Recognition of MoaE by a designed minibinder

The target is MoaE, a molybdenum cofactor biosynthesis protein from a Trueperaceae bacterium. The site examined spans helix, strand and loop, and offers aromatic, aliphatic and charged side chains. Every structure and binding effect described here is a prediction, obtained by evaluating modelled interfaces rather than by experiment.

Target sequence: MTDYNIVTRDPIDLSVLVPLISATEFGAIATFLGLVRSPNNGKVVLYIDYEGYESMMEAQMQSIATELREDFNIGQVVIAHRLGRLQPGDTSIAVLVSGRHRKETLAACAAGIDRIKERLPVWKHETTTEGTNWVPGTNVAGKTL

Starting binder, a 71-residue minibinder: MEILKVLDYVLRKISDRIFSIELKDKDGNIILIVALKYKDENGKSKAQLKIYRRDGNTFILLEEGVYDVKD

Co-folded model of the target and the binder:
């Protein structure tokens, strides 16, 4: 079973990704797209810069995909993360999971995005009409939710 | 408070702003610190750190934070 672990500076195109994990034995595909929002926390977002440790991101994506198959009865996985400067509406991350039935497929997709947010060495810096905020919003010294 | 004795380390420059240090302690535990160095909107030097423990082929996030850097 082939997984797809994609770190890219090109736009993420769902129409390219869905066919990669489609097969007649899979009755479900679950998809999560993380998008750049504006406004965010009451501020107008001009753009977000994403930076990351690319080789480690790819390794962690494969590790997560393997875990999802071990933890859930699913088929194939796509994990894609875009780096560079993104505008509101751009997709920063895509998680796609194929499976036989919706319950495990949806559960695996949800778990996949959670594990990505917990593990990937990626940072984002938001620039708004009020200035550039290079610090992820947290309530304890850069701690993220 | 525990004091970890580091027996070996590898420092890498990943990019202009991203650095990593891999630490191995006496018990064989591998800790990876990945840091992004930047200047905030006031020009003050900062670093965002992600601290991982290696578990097989996976790095598990232990801690992350933002710190002032004196330059």
């Amino acid at each position: 079973m082939t997984d797809y672990n994609i770190v890219t500076r090109d736009p993420i195109d769902l129409s390219v990704l869905v066919p990669l994990i489609s097969a007649t034995e899979f009755g479900a595909i679950a998809t999560f797209l993380g998008l750049v929002r504006s406004p965010n926390n009451g501020k107008v977002v001009l753009y977000i810069d994403y930076e990351g440790y690319e080789s480690m991101m790819e390794a962690q994506m494969q590790s997560i995909a393997t875990e999802l198959r071990e933890d859930f009865n699913i088929g194939q996985v796509v994990i894609a993360h875009r780096l560079g400067r993104l505008q509101p509406g751009d997709t920063s991350i895509a998680v796609l999971v194929s499976g036989r039935h919706r319950k495990e497929t949806l559960a695996a997709c949800a778990a996949g995005i959670d594990r990505i947010k917990e593990r990937l060495p990626v940072w984002k810096h938001e620039t708004t009409t009020e200035g550039t905020n290079w610090v992820p919003g947290t309530n304890v010294a850069g701690k993220t939710l | 408070m525990e004091i970890l004795k580091v027996l070996d380390y590898v420092l890498r420059k990943i990019s202009d702003r991203i650095f990593s240090i891999e630490l191995k302690d006496k018990d064989g535990n591998i800790i990876l610190i990945v840091a992004l160095k930047y200047k905030d909107e006031n020009g003050k030097s900062k670093a965002q750190l992600k601290i991982y423990r290696r578990d097989g082929n996976t790095f598990i996030l232990l801690e992350e934070g933002v710190y002032d850097v004196k330059d």

The binder initially presents four strands. Its I18, V34, L36, Q48 and K50 gather around target W123, while its L32, Y52 and F59 meet target M56 on a helix. Binder R17 forms a salt bridge with target E51. Each step alters the parent sequence, meaning the best design up to that point, and is judged against it.

Step 1. Given I18Y, Q48E and E64S, the model would expect greatly diminished binding. In the parent sequence, binder I18 in the first strand rests against target E51, G52 and W123, binder Q48 in the third meets target W123 and P136, and binder E64 in the fourth only grazes the target. The variant cannot be placed reliably, so its contacts are unknown. Added bulk and a new negative charge beside the tryptophan are plausible liabilities. The parent sequence is kept.

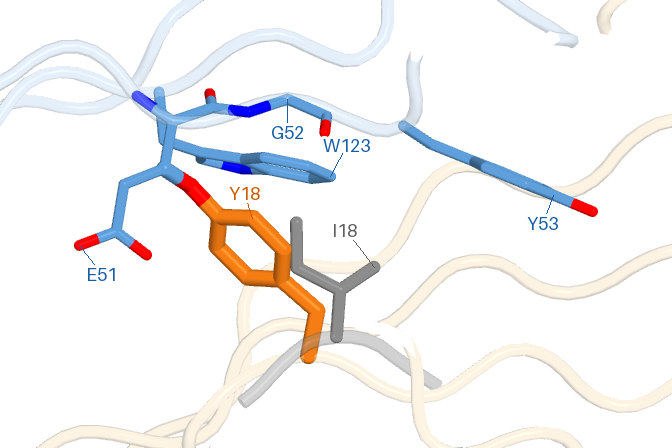
Binder I18Y near target E51, G52, Y53 and W123, with the old side chain gray, the new one orange and target residues blue. Each close-up shows one of several predicted models, with close polar atoms joined by dashes; the discussion ignores those that don't recur across predictions.

Step 2. For this binder, L36F with E64V is predicted to hinder binding severely. Binder L36, in the second strand, originally lies against target W123, while binder E64 brushes target K143 and T144. No dependable arrangement emerges for the variant. A rigid phenyl ring may fit poorly where leucine sits, but the loss of the glutamate could also matter. Neither substitution is retained.

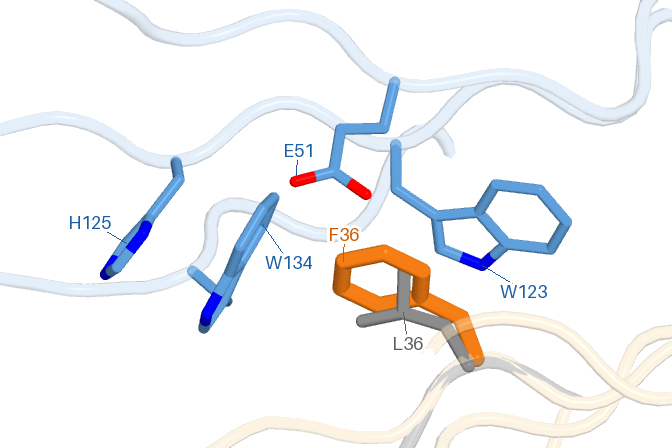
Binder L36F with target E51, W123, H125 and W134.

Step 3. Following L32N, V34R and F59I, the modelled complex is far less stable. Binder L32 and F59 had covered target M56, and binder V34 had touched target Y53 and W123. The variant's position is uncertain. Placing an amide and a charged group on this largely nonpolar face probably costs hydrophobic contact, and isoleucine offers less surface than phenylalanine. The parent sequence stands.

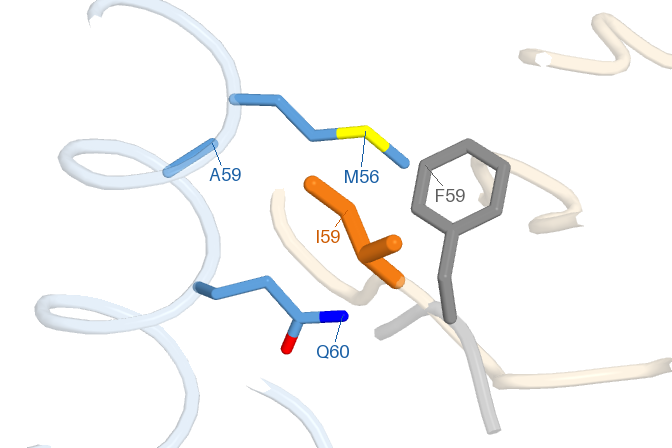
Binder F59I with target M56, A59 and Q60.

Step 4. Our model suggests that Q48F with Y52F enhances recognition of the target. Both lie in the binder's third strand. F48 trades the glutamine's contact with target P136 for one with W134, stays against target W123, and hydrogen-bonds to that residue through its backbone. Binder F52 gives up the tyrosine's hydrogen bond to the backbone of target R119, but keeps M56 and R119 as neighbours and adds P121. Elsewhere, binder K50 bonds to the backbone of target V122 and binder T58 to target Q60, although a few peripheral contacts lapse. Nonpolar rings seem to suit these surroundings, but the credit cannot be divided. This variant becomes the parent sequence.

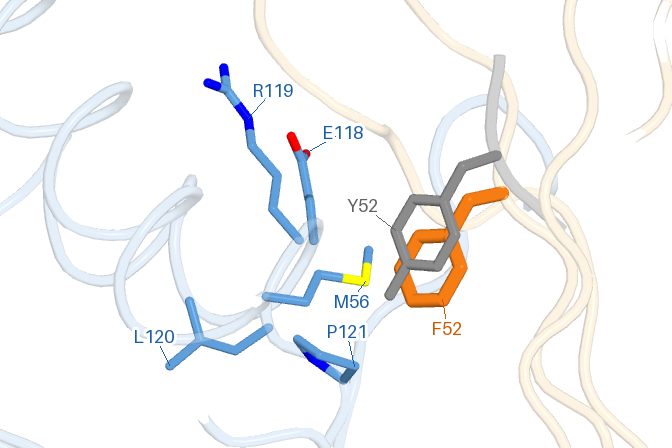
Binder Y52F with target M56, E118, R119, L120 and P121.

Step 5. With F52H and F59R, the binder is predicted to hold the target much more loosely. Both phenylalanines had rested on target M56, with binder F52 also reaching target R119 and P121. The model finds no convincing placement for the variant. Histidine and arginine are more polar than the rings they replace, and are probably poor partners for a methionine. Both substitutions are discarded.

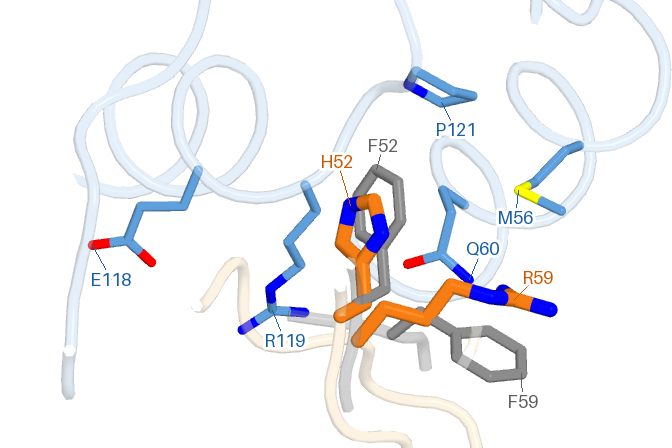
Binder F59R and F52H with target M56, Q60, E118, R119 and P121.

Step 6. Given I14F and E63P, the model would expect sharply diminished binding. In a binder loop, I14 had touched target Y53, whereas F14 finds no consistent partner. Binder E63 had formed a salt bridge with target K143, whereas P63 merely skims target N139 and K143. Proline also lacks the amide hydrogen used in strand pairing and may distort the fourth strand. New contacts from binder S20 to target Y53 do not appear to compensate, and the parent sequence is unchanged.

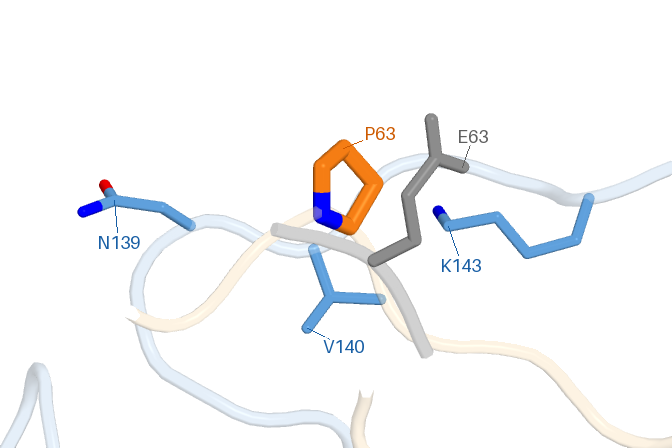
Binder E63P with target N139, V140 and K143.

Step 7. For this binder, S20P, F48Y and G65A together are predicted to help binding. In the first strand, binder P20 settles against target Y53, which serine had scarcely reached, while binder I14 loses that contact. Binder Y48 preserves the phenylalanine's interactions with target W123 and W134. In the fourth strand, binder A65 meets target K143 and L145, where glycine had no lasting contact. Next to it, binder V66 gains main-chain hydrogen bonds with the backbone of both residues, and binder Y67 leans on target L145. Alanine may steady the strand so that it pairs with the target's terminal loop, though no substitution is tested alone. All three enter the parent sequence.

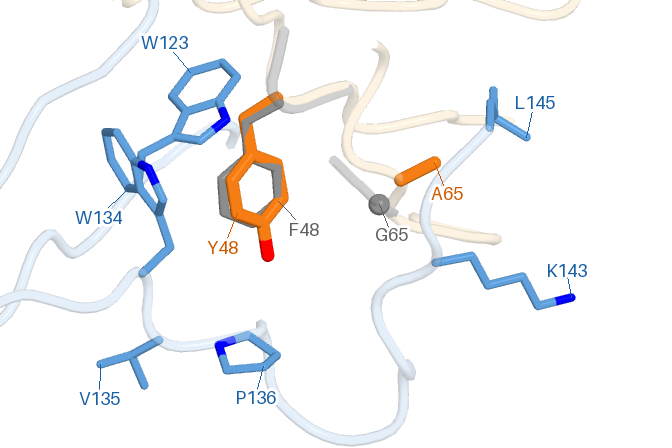
Binder F48Y and G65A with target W123, W134, V135, P136, K143 and L145.

Step 8. Following T58A, L62I and E63A, the modelled complex is about equally stable. All three lie in the binder's fourth strand. A58 loses the hydrogen bond to target Q60 but still touches target R119, and binder residue 62 remains at the fringe of target V140. Binder A63 gives up the salt bridge with target K143. Both polar interactions thus appear dispensable, perhaps because water competes for them, which suggests that the lost salt bridge does not by itself explain step 6. With no clear gain, the parent sequence is kept.

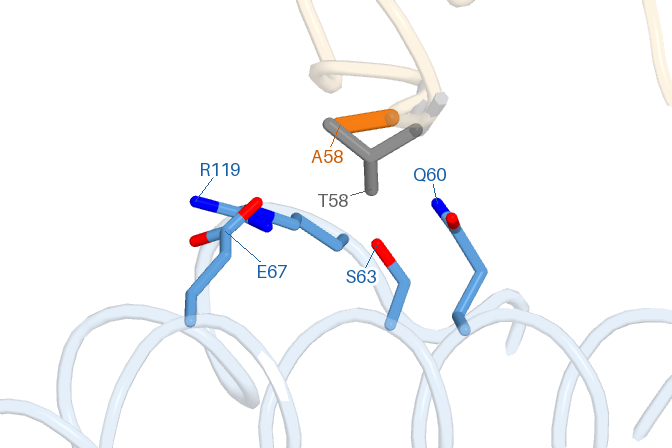
Binder T58A with target Q60, S63, E67 and R119.

Step 9. Our model suggests that L36F, F59M and A65K strongly hinder recognition of the target. Binder L36 had touched target E51, W123 and W134, whereas F36 lies against W134, V135 and P136. Binder M59 still covers target M56, and binder K65 keeps target L145 but loses K143, a like-charged neighbour. The whole binder shifts, and its I18 leaves target G52, Y53 and W123. As in step 2, the larger ring at position 36 may be hard to accommodate, though it again has company. The variant is set aside.

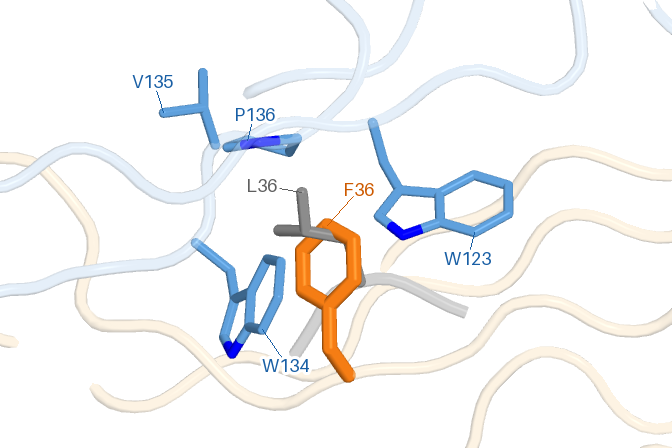
Binder L36F with target W123, W134, V135 and P136, the old binder being laid onto the new pose.

Step 10. With Y38E, K50R and E63R, the predicted grip on the target is much looser. Binder Y38 in the second strand had lain against target W134, which E38 hardly reaches. Binder R50 bonds to the backbone of target L120 instead of V122, and binder R63 replaces the salt bridge with a positive charge near target K143. Binder Y48 also loses its packing against target W123. Thinner coverage of the tryptophans and charge repulsion are both plausible causes. The parent sequence remains.

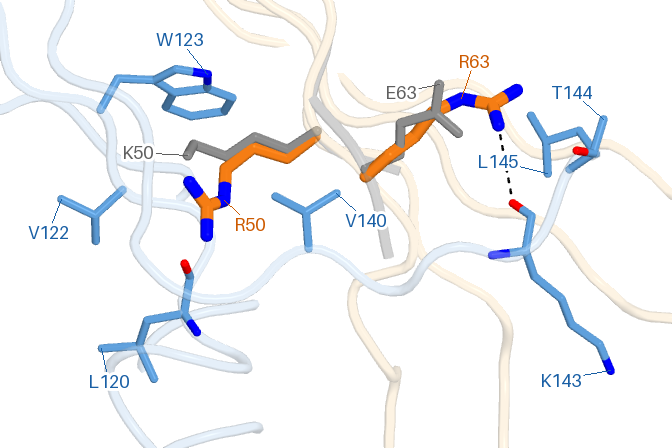
Binder K50R and E63R with target L120, V122, W123, V140, K143, T144 and L145.

Step 11. Given K50L and V66S, the model would expect greatly diminished binding, and it cannot position the variant with any certainty. Binder K50 had lain along target W123 while hydrogen-bonding to the backbone of V122, and a leucine side chain cannot supply that bond. Binder V66 had paired with target K143 and L145 through its main chain. Serine could do likewise, but favors strand geometry less than valine does. Neither change is carried forward.

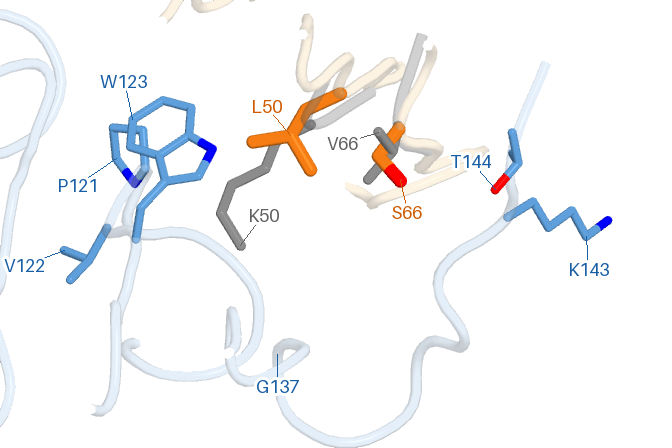
Binder K50L and V66S, laid onto the earlier design's pose, with target P121, V122, W123, G137, K143 and T144.

Step 12. For this binder, E63R with E64T is predicted to hinder binding markedly. Binder R63 again forfeits the salt bridge with target K143. Binder E64, marginal at the start, by now lies against target P136 and V140, hydrogen-bonds to the backbone of G137, and pairs with the main chain of K143. The shorter T64 retains only a glancing contact with V140, and binder K50 loses its bond to target V122. Since alanine is tolerated at position 63, the likelier causes are the reversed charge and the lost reach of E64. The parent sequence is kept.

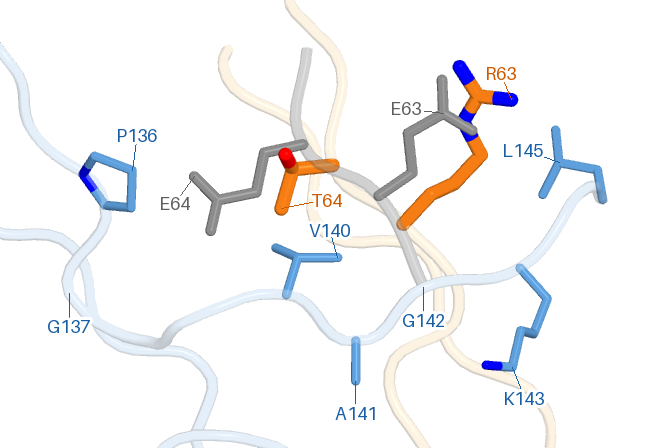
Binder E64T and E63R with target P136, G137, V140, A141, G142, K143 and L145.

Step 13. Following Y38W, T58D and F59M, the modelled complex is much less stable. Binder W38 maintains contact with target W134. Binder D58 gains a salt bridge with target R119 but sits close to the negatively charged target E67, which may offset the benefit. Binder M59 still meets target M56 but loses the backbone hydrogen bond to Q60, and binder I60 parts from target R119. These substitutions are dropped.

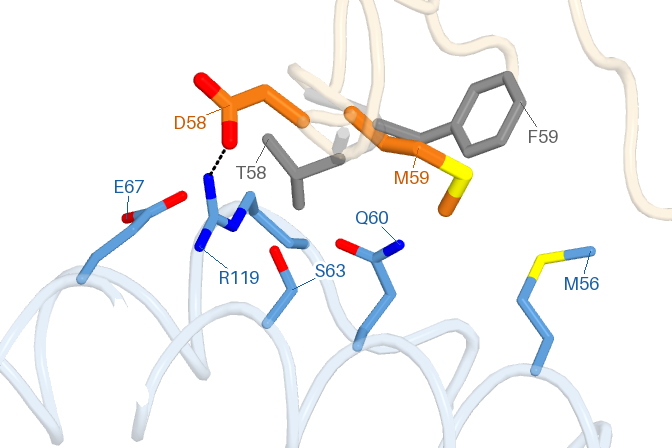
Binder F59M and T58D with target M56, Q60, S63, E67 and R119.

Step 14. Our model suggests that Y38M, T58W and Y67I greatly hinder recognition of the target. Binder M38 moves from target W134 to H125. Binder W58 spreads over target S63, E67 and R119 without the hydrogen bond to Q60, while binder I67 still touches target L145. Binder L36 and Y48 lose their packing against target W134 and W123, respectively. Bulk at the polar helical edge apparently cannot make up for weaker contact with the tryptophans. The parent sequence stands.

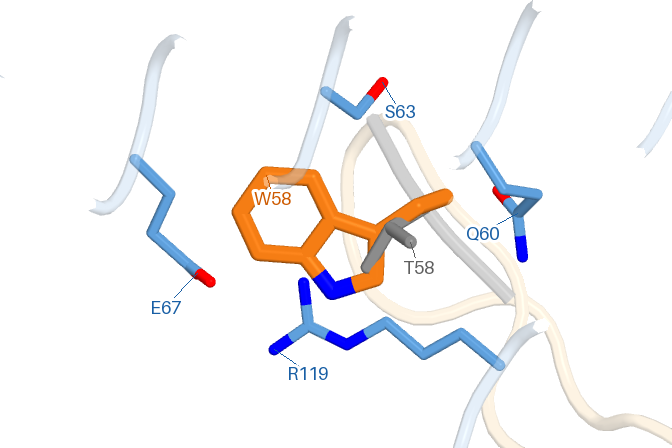
Binder T58W with target Q60, S63, E67 and R119.

Step 15. With A35E, F52L and L61M, the binder is expected to hold the target far more loosely, and no trustworthy complex is obtained. Binder A35, in the second strand, had only grazed target W123. Binder F52 had spanned target M56, R119 and P121, and binder L61 had touched target V140 while pairing with the backbone of E118. Leucine may fill the space at position 52 less well than a ring, but the new charge or the flexible methionine could also be responsible. None is adopted.

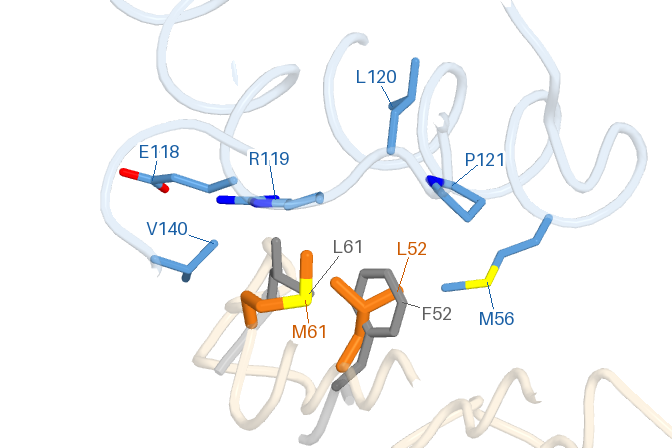
Binder L61M and F52L, laid onto the earlier design's pose, with target M56, E118, R119, L120, P121 and V140.

Step 16. Given F59L, L61E and E64S, the model would expect strongly diminished binding. Binder L59 preserves contact with target M56, although binder F52 loses it. Binder E61 stays beside target V140 but no longer pairs with the backbone of E118, possibly because the two acids repel. Binder S64 keeps the main-chain bond to target K143 but loses P136, G137 and V140. The fourth strand seems less well anchored, and the parent sequence is retained.

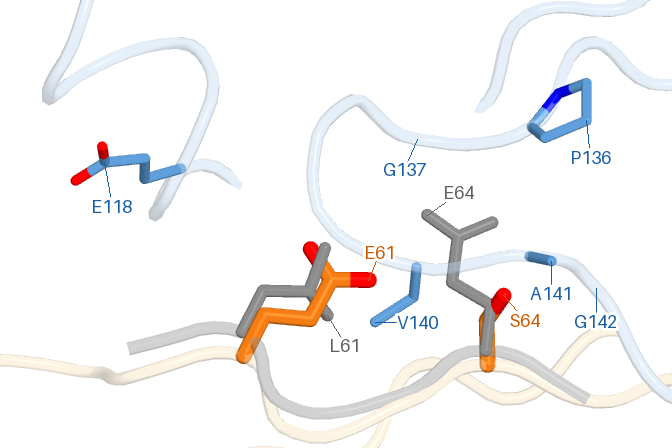
Binder E64S and L61E with target E118, P136, G137, V140, A141 and G142.

Step 17. For this binder, E64L with V66T is predicted to hinder binding severely. Both binder positions keep their main-chain bonds to the target's terminal loop, but L64 loses the glutamate's contacts with target P136, G137 and V140. The binder shifts, bringing its D16 to target W134 and drawing its I18 away from target G52, Y53 and W123. Backbone pairing alone therefore seems insufficient to hold the original arrangement. The variant is not carried forward.

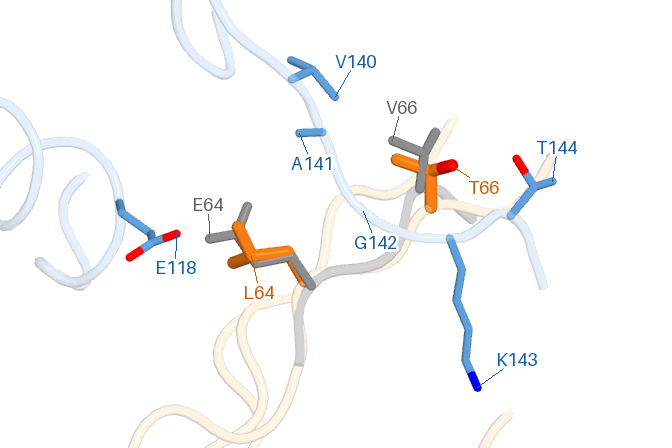
Binder E64L and V66T with target E118, V140, A141, G142, K143 and T144, the old binder being laid onto the new pose.

The best design is the one from step 7, which differs from the start by S20P, Q48Y, Y52F and G65A. It is predicted to bind far better than the starting binder, and its interface is modelled with confidence.

Final binder sequence: MEILKVLDYVLRKISDRIFPIELKDKDGNIILIVALKYKDENGKSKAYLKIFRRDGNTFILLEEAVYDVKD

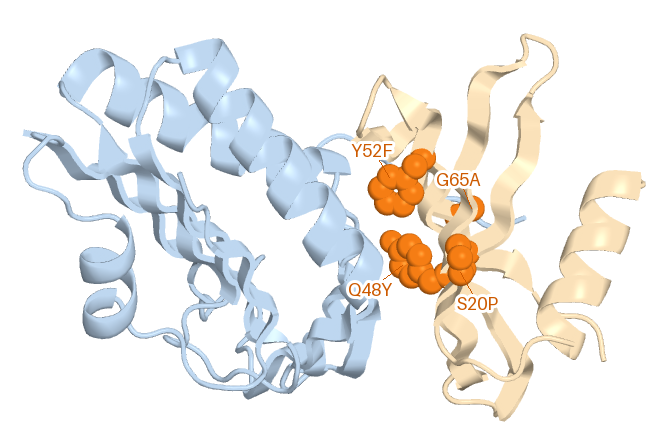
The whole final complex, with the target pale blue, the binder pale orange and the side chains that differ from the start as orange spheres.

The predictions favor a binder that covers the target's aromatic patch of Y53, W123 and W134 with closely fitting, largely nonpolar side chains. On the binder, this means aliphatic residues at 18, 34 and 36, proline at 20, tyrosine at 38, and phenylalanine or tyrosine at 48. Lysine at 50 combines contact with target W123 and a hydrogen bond to the backbone of V122. Around target M56, the preferred binder residues are leucine at 32 and phenylalanine at 52 and 59.

The predictions also favor a fourth strand that pairs with the target's backbone at E118, K143 and L145, with leucine at binder position 61, glutamate at 64 reaching target G137, alanine at 65 and valine at 66. Binder positions 58 and 63 tolerate alanine. The changes to avoid are extra bulk at binder positions 18, 36 or 58, polar groups against target M56, positive charge near target K143, negative charge near target E67 or E118, and proline at binder position 63. Because every step combines substitutions, these preferences for individual positions remain inferences.